# Tuning a helical minibinder against integrase

The target is an integrase, and the sequence used here may represent just one domain of the protein. The binding site is a largely helical surface, with a patch of leucine and phenylalanine side chains bordered by polar and charged ones.

Target sequence: MAKSKMFLGHKNKTQWNVSLWINNDESLYRLAQDFIAANTNRNDAARHMMLFLEQTGQDKTPDGFKYSTTAIRAAMVGM

Starting binder, 69 residues: SDEERIEEILILLAELRQQLETGAPASAIRKTLSEIQSLLDKLNNQELSEVKTAKAIYDTFRKRFEAMQ

Predicted starting complex, target first:
Amino acid sequence: MAKSKMFLGHKNKTQWNVSLWINNDESLYRLAQDFIAANTNRNDAARHMMLFLEQTGQDKTPDGFKYSTTAIRAAMVGM
Amino acid sequence: SDEERIEEILILLAELRQQLETGAPASAIRKTLSEIQSLLDKLNNQELSEVKTAKAIYDTFRKRFEAMQ
Repeated sequence: MAKSKMFLGHKNKTQWNVSLWINNDESLYRLAQDFIAANTNRNDAARHMMLFLEQTGQDKTPDGFKYSTTAIRAAMVGM
Repeated sequence: SDEERIEEILILLAELRQQLETGAPASAIRKTLSEIQSLLDKLNNQELSEVKTAKAIYDTFRKRFEAMQ
């Protein structure tokens, strides 16, 4: 069976880059923690964070990768 | 219209996040929260997904502010 390709320990480049920025930028880290604290589950926290960023014109990392709900949720694991 | 009010709410939510990040005076934050709440109360169609999303984001920042008090 063919092995799925990983990028730097992440499913793909988008998940790698979103995780990098959320976990290393103070403002994004705090924002993610605010949504985690306010929501009962990680899926809702990630979705609301994605929608806030998208609707306020902040839909991509400084490196140009989109803040998808899936990528944000993956970044929130262990937070 | 609801569309115009939702746009104004999103602008105020972005300002509210900035106020929380920069440590704005509590009176300024309370004023922004009050303005958002007033706009939310005036929305005609409370069942729109955009309204539910705006409320969830508002609740997130409000809870953060309340925890700081």

Every structure and binding outcome here comes from a prediction model, and none has been measured in the lab.

The binder meets the target with helices 1 and 3. Each trial makes one or two substitutions in the running best, which is initially the starting design, and they carry forward only if the variant scores above it. Target residues are always labelled as such, and all others belong to the binder.

## The polar rim and the hydrophobic patch

What happens with E to T at position 21 and R to Y at position 64? E21, on helix 1, hydrogen bonds to target S27. R64, on helix 3, forms a salt bridge with target D34 but lies near the like charge of target R30.

Result: Computed binding goes down, and the model cannot place the binder reliably. Lost polar pairings are a plausible cause, though either substitution could be responsible.

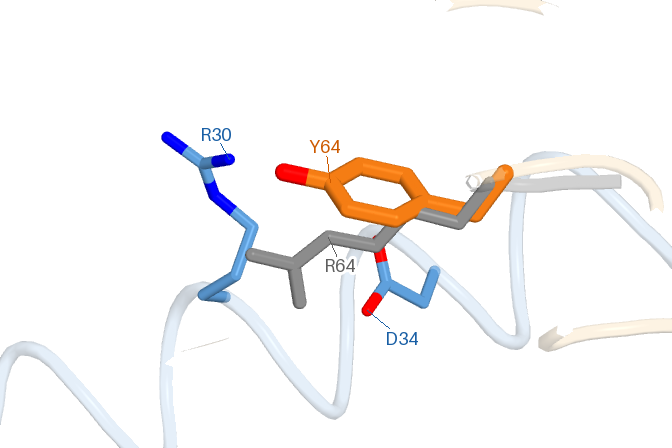
R to Y at position 64, overlaid on the earlier pose near target R30 and D34, with the old side chain gray, the new one orange and target residues blue. Dashes in these pictures mark polar contacts in a single prediction; the text goes by what most predictions agree on, which may be fewer bonds.

What does L to F at position 13 do? L13, on helix 1, only grazes target F52.

Result: Predicted affinity falls, with no dependable pose. The rigid ring may fit poorly in a space suited to leucine.

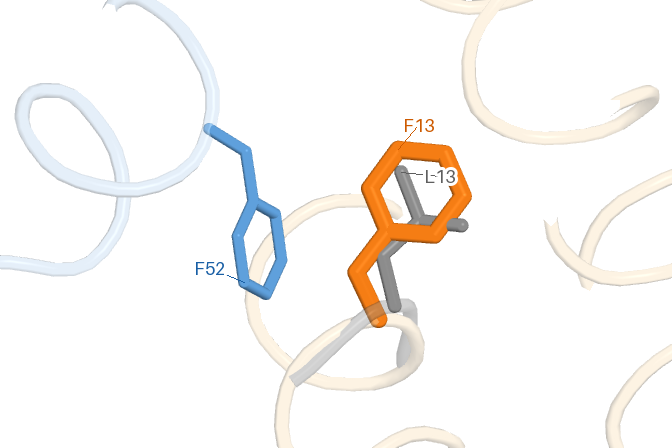
L to F at position 13 beside target F52, overlaid on the earlier pose.

How about T to I at position 53 with I to M at position 57? On helix 3, T53 rests against target L51, and I57 against target F35 and F52.

Result: The variant scores below the running best, and its placement is uncertain. Both new side chains are hydrophobic, which suggests that greasiness alone is not enough here.

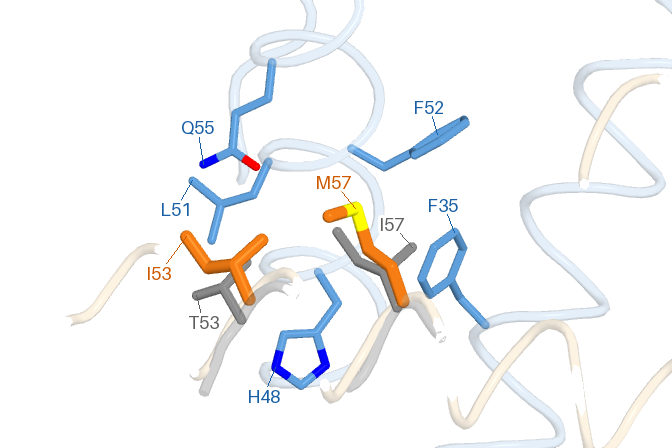
T to I at position 53 and I to M at position 57, overlaid on the earlier pose near target F35, L51 and F52.

What follows from L to M at position 13 and R to T at position 17? L13 brushes target F52, while R17 hydrogen bonds to target S27 and Q58 and lies against target L31 and F52.

Result: The pair is computed to be unfavorable, and no clear pose emerges. Threonine probably lacks the reach to replace arginine, which offers both a long stem for packing and a tip for hydrogen bonding.

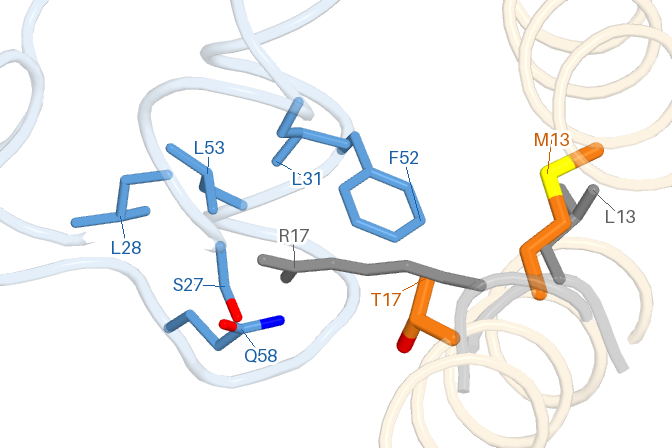
L to M at position 13 and R to T at position 17, with target S27, L31, F52 and Q58.

And R to S at position 17 alone? This changes only the arginine that spans target S27, L31, F52 and Q58.

Result: Computed binding goes down, leaving the docking uncertain. This time the loss traces to position 17, probably because serine is too short to serve both the polar and the hydrophobic neighbors.

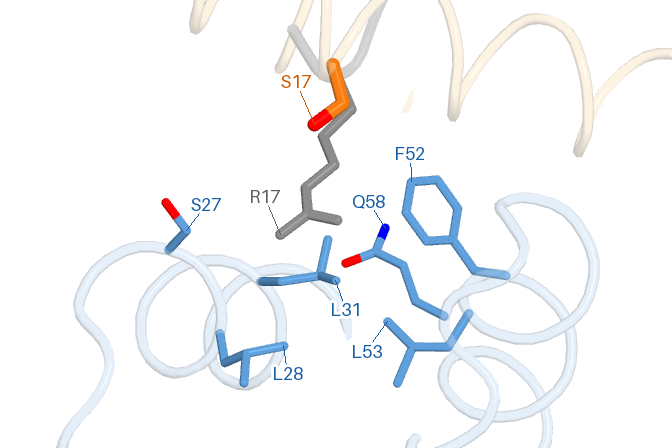
R to S at position 17, with target S27, L31, F52 and Q58.

How does the binder take E to K at position 21 with I to W at position 57? E21 hydrogen bonds to target S27, and I57 sits against target F35 and F52.

Result: Predicted affinity falls, and the model settles on no trustworthy arrangement. The reversed charge, the bulk of tryptophan or both could be at fault.

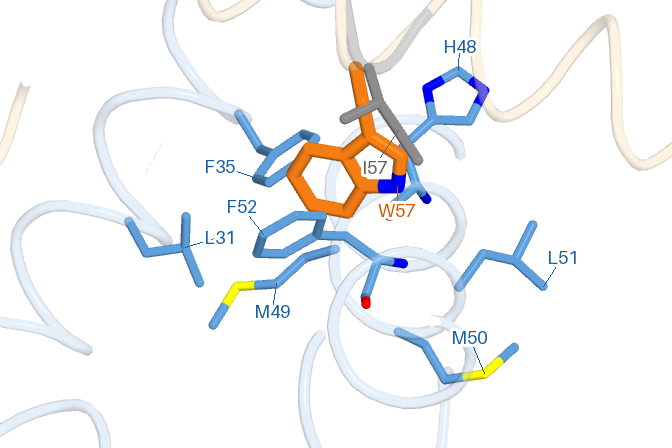
I to W at position 57, overlaid on the earlier pose near target F35, H48 and F52.

## Along helix 3

What comes of E to V at position 50? E50 has no consistent contact with the target.

Result: Computed binding goes up sharply, and this variant becomes the running best. V50 packs against target H48. Elsewhere, L10 gains contact with target L51, A14 meets target F52, and T53 hydrogen bonds to target N39, while T60 loses its packing against target D34. A small nonpolar side chain is easier to bury than a carboxylate, which may let both helices settle against the target.

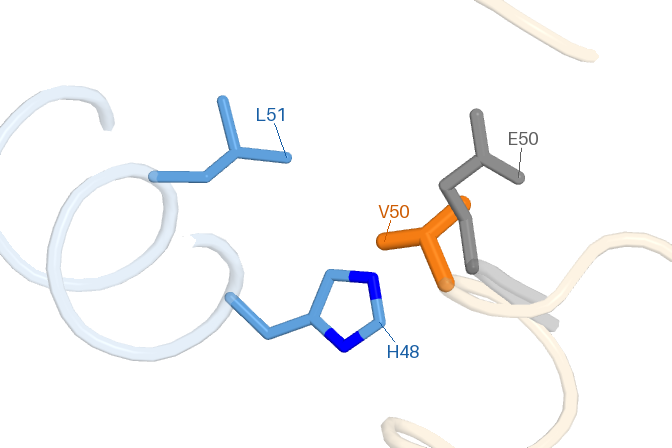
E to V at position 50 near target H48 and L51, with the old binder overlaid on the new pose.

With V50 in place, what does R to H at position 64 do? R64 still lies against target R30 and forms a salt bridge with target D34.

Result: The variant scores far below the running best and has no reliable pose. Histidine is shorter and mostly neutral, so it probably gives up the salt bridge, but an awkward fit of its ring could also matter.

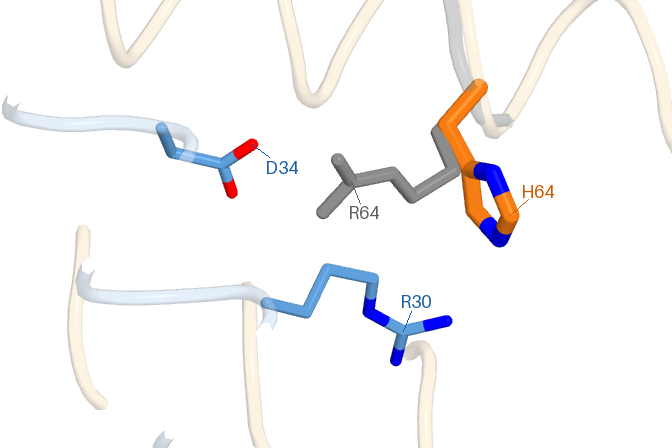
R to H at position 64, overlaid on the earlier pose near target R30 and D34.

What about R to I at position 17 with T to F at position 53? R17 hydrogen bonds to target S27 and Q58 and touches target L31. T53 now nestles among target F35, N39 and H48, hydrogen bonding to the asparagine and the histidine.

Result: Predicted affinity falls steeply, and the binder's position is unresolved. Neither new side chain can form those hydrogen bonds, and phenylalanine may crowd the space that threonine fills.

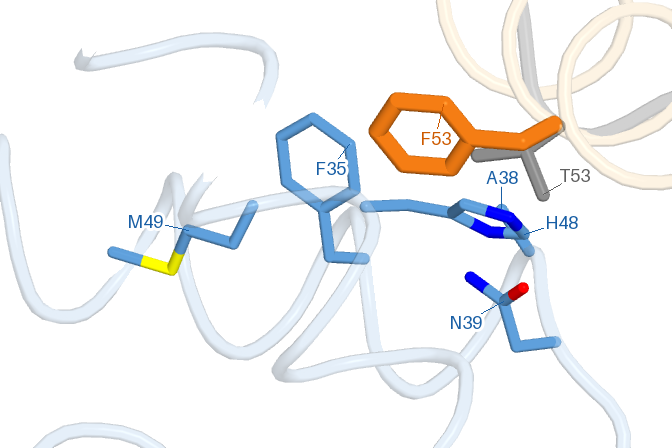
T to F at position 53, overlaid on the earlier pose near target F35, N39 and H48.

## Helix 1 and its neighbors

What is the effect of L to Y at position 10 and A to E at position 14? L10 touches target L51 and Q55, and A14 touches target F52 and T56.

Result: The pair is computed to be favorable, and both substitutions join V50 in the running best. Y10 lies against target Q55 and T56, and E14 hydrogen bonds to target Q58. Helix 3 adjusts too: among other changes, I57 gains contact with target F52, V50 leaves target H48, and T53 loses its hydrogen bond to target N39. The longer side chains may reach the polar border better, though neither can be credited alone.

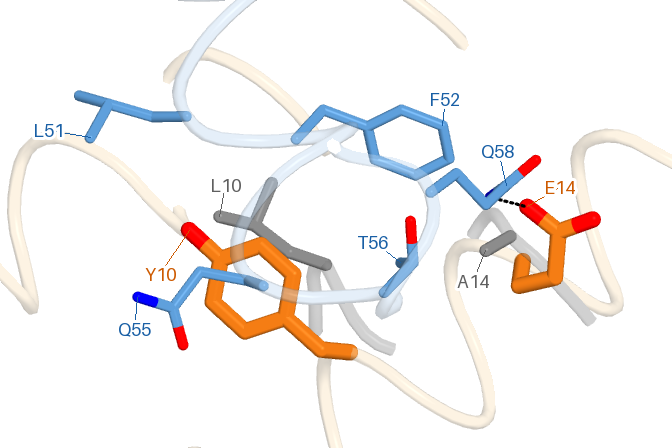
L to Y at position 10 and A to E at position 14, with target L51, F52, Q55, T56 and Q58.

What if the same sites take Y to I at position 10 and E to S at position 14? Y10 contacts target Q55 and T56, while E14 reaches target Q58.

Result: Computed binding goes down a long way, with no convincing pose. The smaller side chains may fall short of these partners.

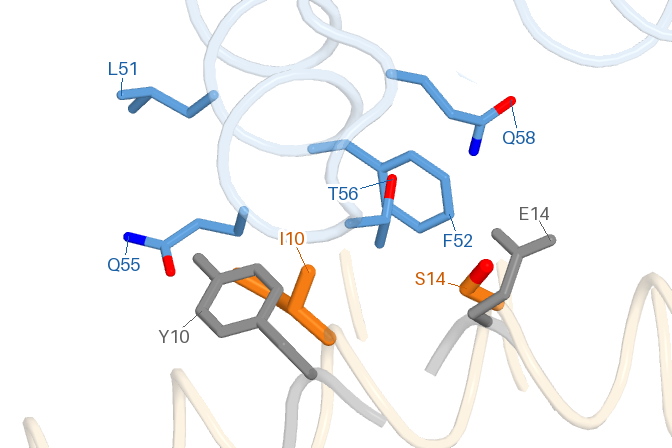
Y to I at position 10 and E to S at position 14, with target Q55, T56 and Q58.

Does I to R at position 11 make a difference? I11 makes no lasting contact with the target.

Result: Predicted affinity falls sharply. R11 has no steady partner on the target either, so the contacts do not explain the loss.

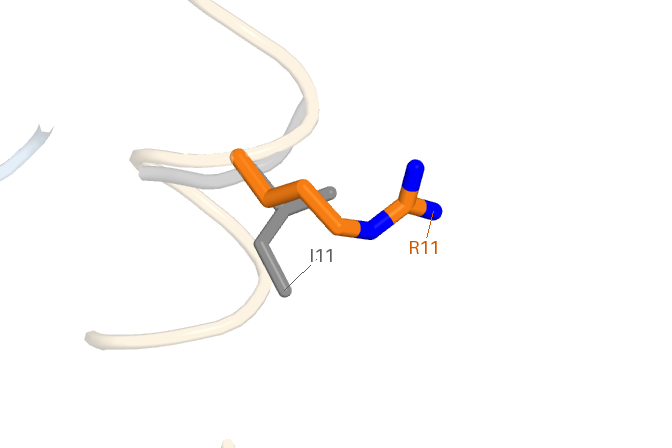
I to R at position 11, with no target residue near enough to draw.

How do E to P at position 14 and L to F at position 40 fare? E14 hydrogen bonds to target Q58, whereas L40, on helix 2, has no regular target contact.

Result: The variant scores far below the running best and cannot be placed with confidence. Proline cannot keep that hydrogen bond and tends to disrupt helices, although F40 might also disturb the binder's fold.

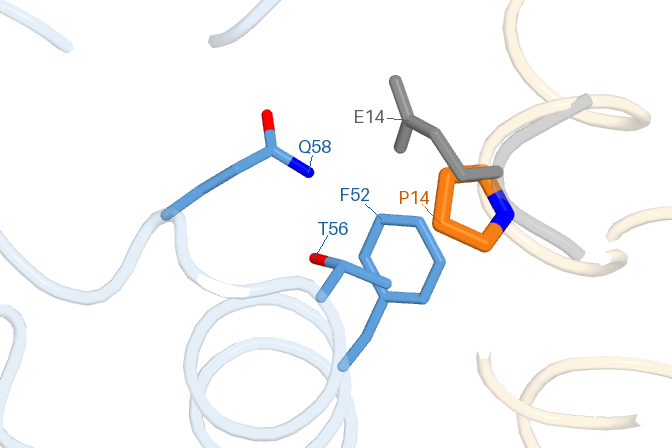
E to P at position 14, overlaid on the earlier pose near target F52, T56 and Q58.

What happens with R to Y at position 17 and F to R at position 61? Both old residues lean on target L31 and F52, and R17 also hydrogen bonds to target S27 and Q58.

Result: The combination is computed to be strongly unfavorable, and its pose is in doubt. Likely costs are the loss of R17's hydrogen bonds and a charge replacing a ring against the hydrophobic patch.

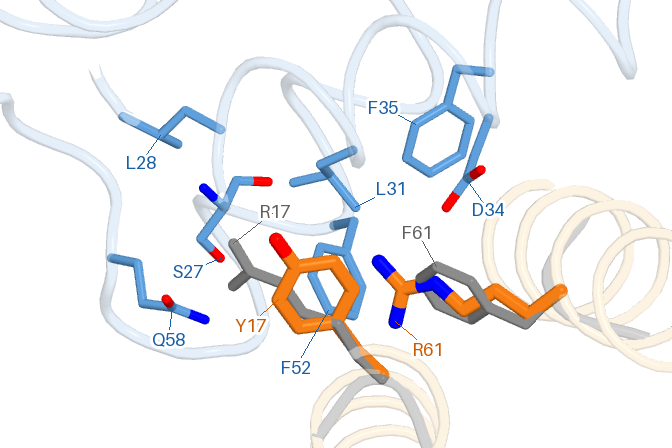
R to Y at position 17 and F to R at position 61, overlaid on the earlier pose near target S27, L31, F52 and Q58.

How does L to F at position 13 behave in the current running best? L13 still only skims target F52.

Result: Computed binding goes down steeply. The binder adopts a different pose, in which F13 has no steady target contact. The ring may alter how the binder's own helices pack.

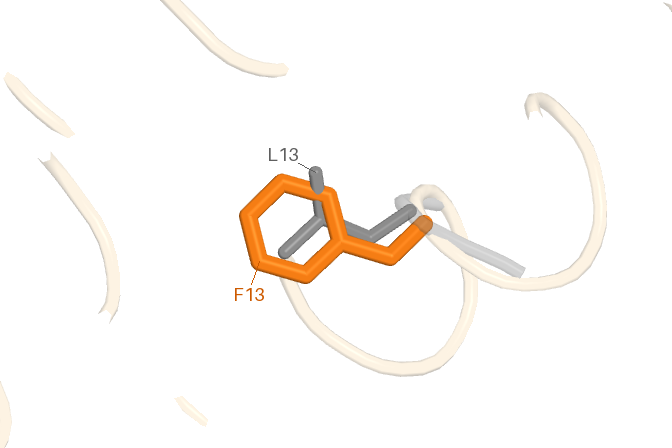
L to F at position 13, with the old binder overlaid on the new pose and no target residue near enough to draw.

## Around target F52 and the flanks of the site

What do Y to F at position 10 and R to N at position 64 bring? Y10 lies against target Q55 and T56. R64 pairs with target D34, close to the positive charge of target R30.

Result: Predicted affinity rises, and both substitutions enter the running best. The pose shifts, with F10 against target L51 and F52 and N64 making no steady contact. E7 now touches target Q55, and E14 adds packing against target F52 and T56. R17 lets go of target F52 and Q58, and T53 leaves target L51.

Losing the hydroxyl may suit the ring to the hydrophobic patch, and a neutral N64 may ease repulsion from target R30, but the trial cannot separate these effects. The salt bridge is dispensable in this variant, so its loss may not be the whole story for histidine at position 64.

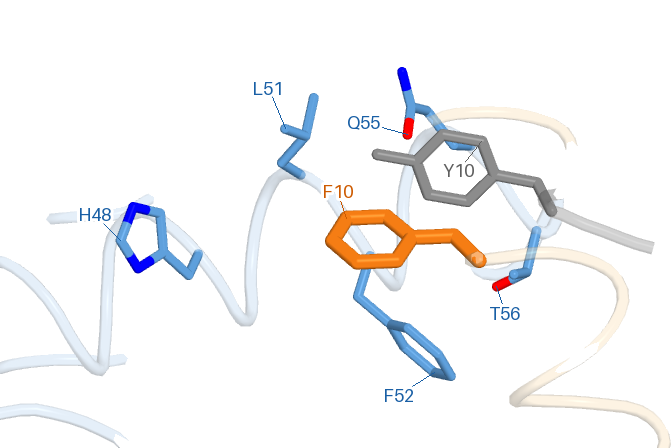
Y to F at position 10, with target L51, F52, Q55 and T56.

What about L to Y at position 13? The leucine remains in only glancing contact with target F52.

Result: The variant scores far below the running best, with no well-defined pose. Together with the phenylalanine trials, this suggests that position 13 has little room for an aromatic ring.

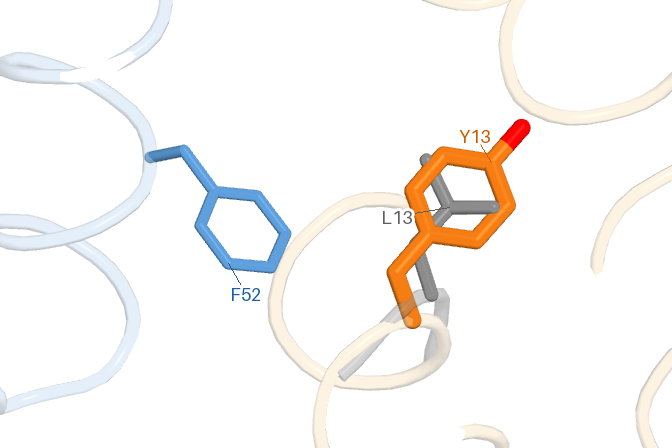
L to Y at position 13 beside target F52, overlaid on the earlier pose.

What follows from V to F at position 50 and I to A at position 57? In the running best, V50 touches target H48, and I57 fits against target D34, F35 and A38.

Result: Predicted affinity falls a long way, and the docking is unreliable. Phenylalanine may crowd target H48, alanine may leave a gap over target F35, or both.

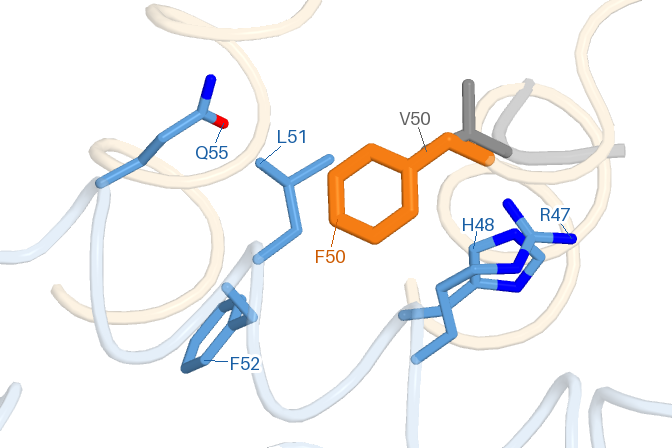
V to F at position 50, overlaid on the earlier pose near target R47, H48 and L51.

What does E to D at position 7 change? E7, on helix 1, rests against target Q55.

Result: Computed binding is about the same, and the running best keeps E7. The shorter D7 retains the charge but hardly reaches target Q55, which suggests that this packing contributes little.

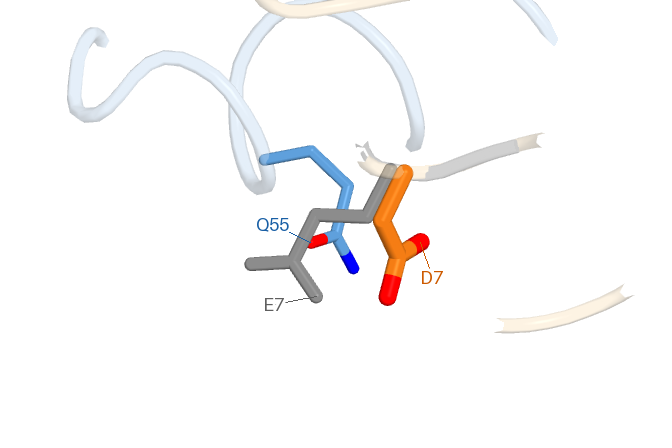
E to D at position 7, with target Q55.

## What this target wants from a binder

The best design overall scores far above the start, and the model is confident in its interface. Its net substitutions are L to F at position 10, A to E at position 14, E to V at position 50 and R to N at position 64.

Final binder: SDEERIEEIFILLEELRQQLETGAPASAIRKTLSEIQSLLDKLNNQELSVVKTAKAIYDTFRKNFEAMQ

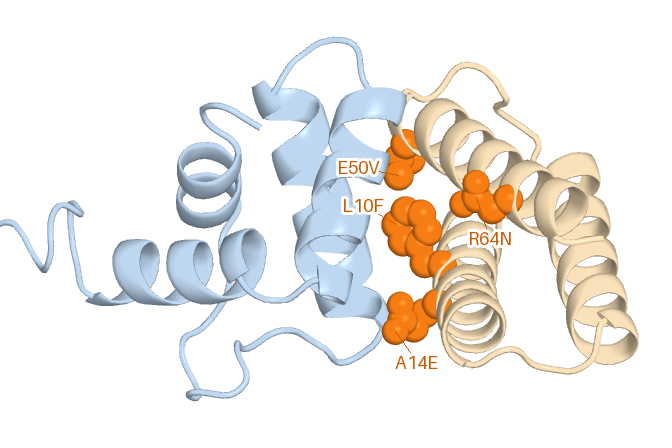
The whole final complex, with the target pale blue, the binder pale orange and side chains that differ from the start as orange spheres.

On helix 1, the predictions favor hydrophobic packing followed by long polar side chains. F10 covers target L51 and F52, while E14 lies along target F52 and T56 and hydrogen bonds to target Q58. R17 packs against target L31 and joins E21 in hydrogen bonding to target S27. Every variant lacking R17 scores lower, including the one that changes nothing else.

On helix 3, they favor compact, branched side chains. Valine at position 50, beside target H48, gives the only gain traceable to a single substitution. T53 touches target F35 and hydrogen bonds to target N39 and H48, and S49 also bonds to that histidine. A56 meets target A38, and I57 covers target D34, F35 and A38. Neutral asparagine serves at position 64, at least alongside F10. The preferences at positions 10, 14, 21, 53 and 57 are less certain, because they rest on paired substitutions.

The predictions argue against an aromatic ring at position 13, a short side chain at 17, glutamate at 50, histidine at 64 and arginine at 11, and probably against proline at 14. They also favor leaving I11 and L13 as they are, even though these aliphatic residues make little or no contact with the target.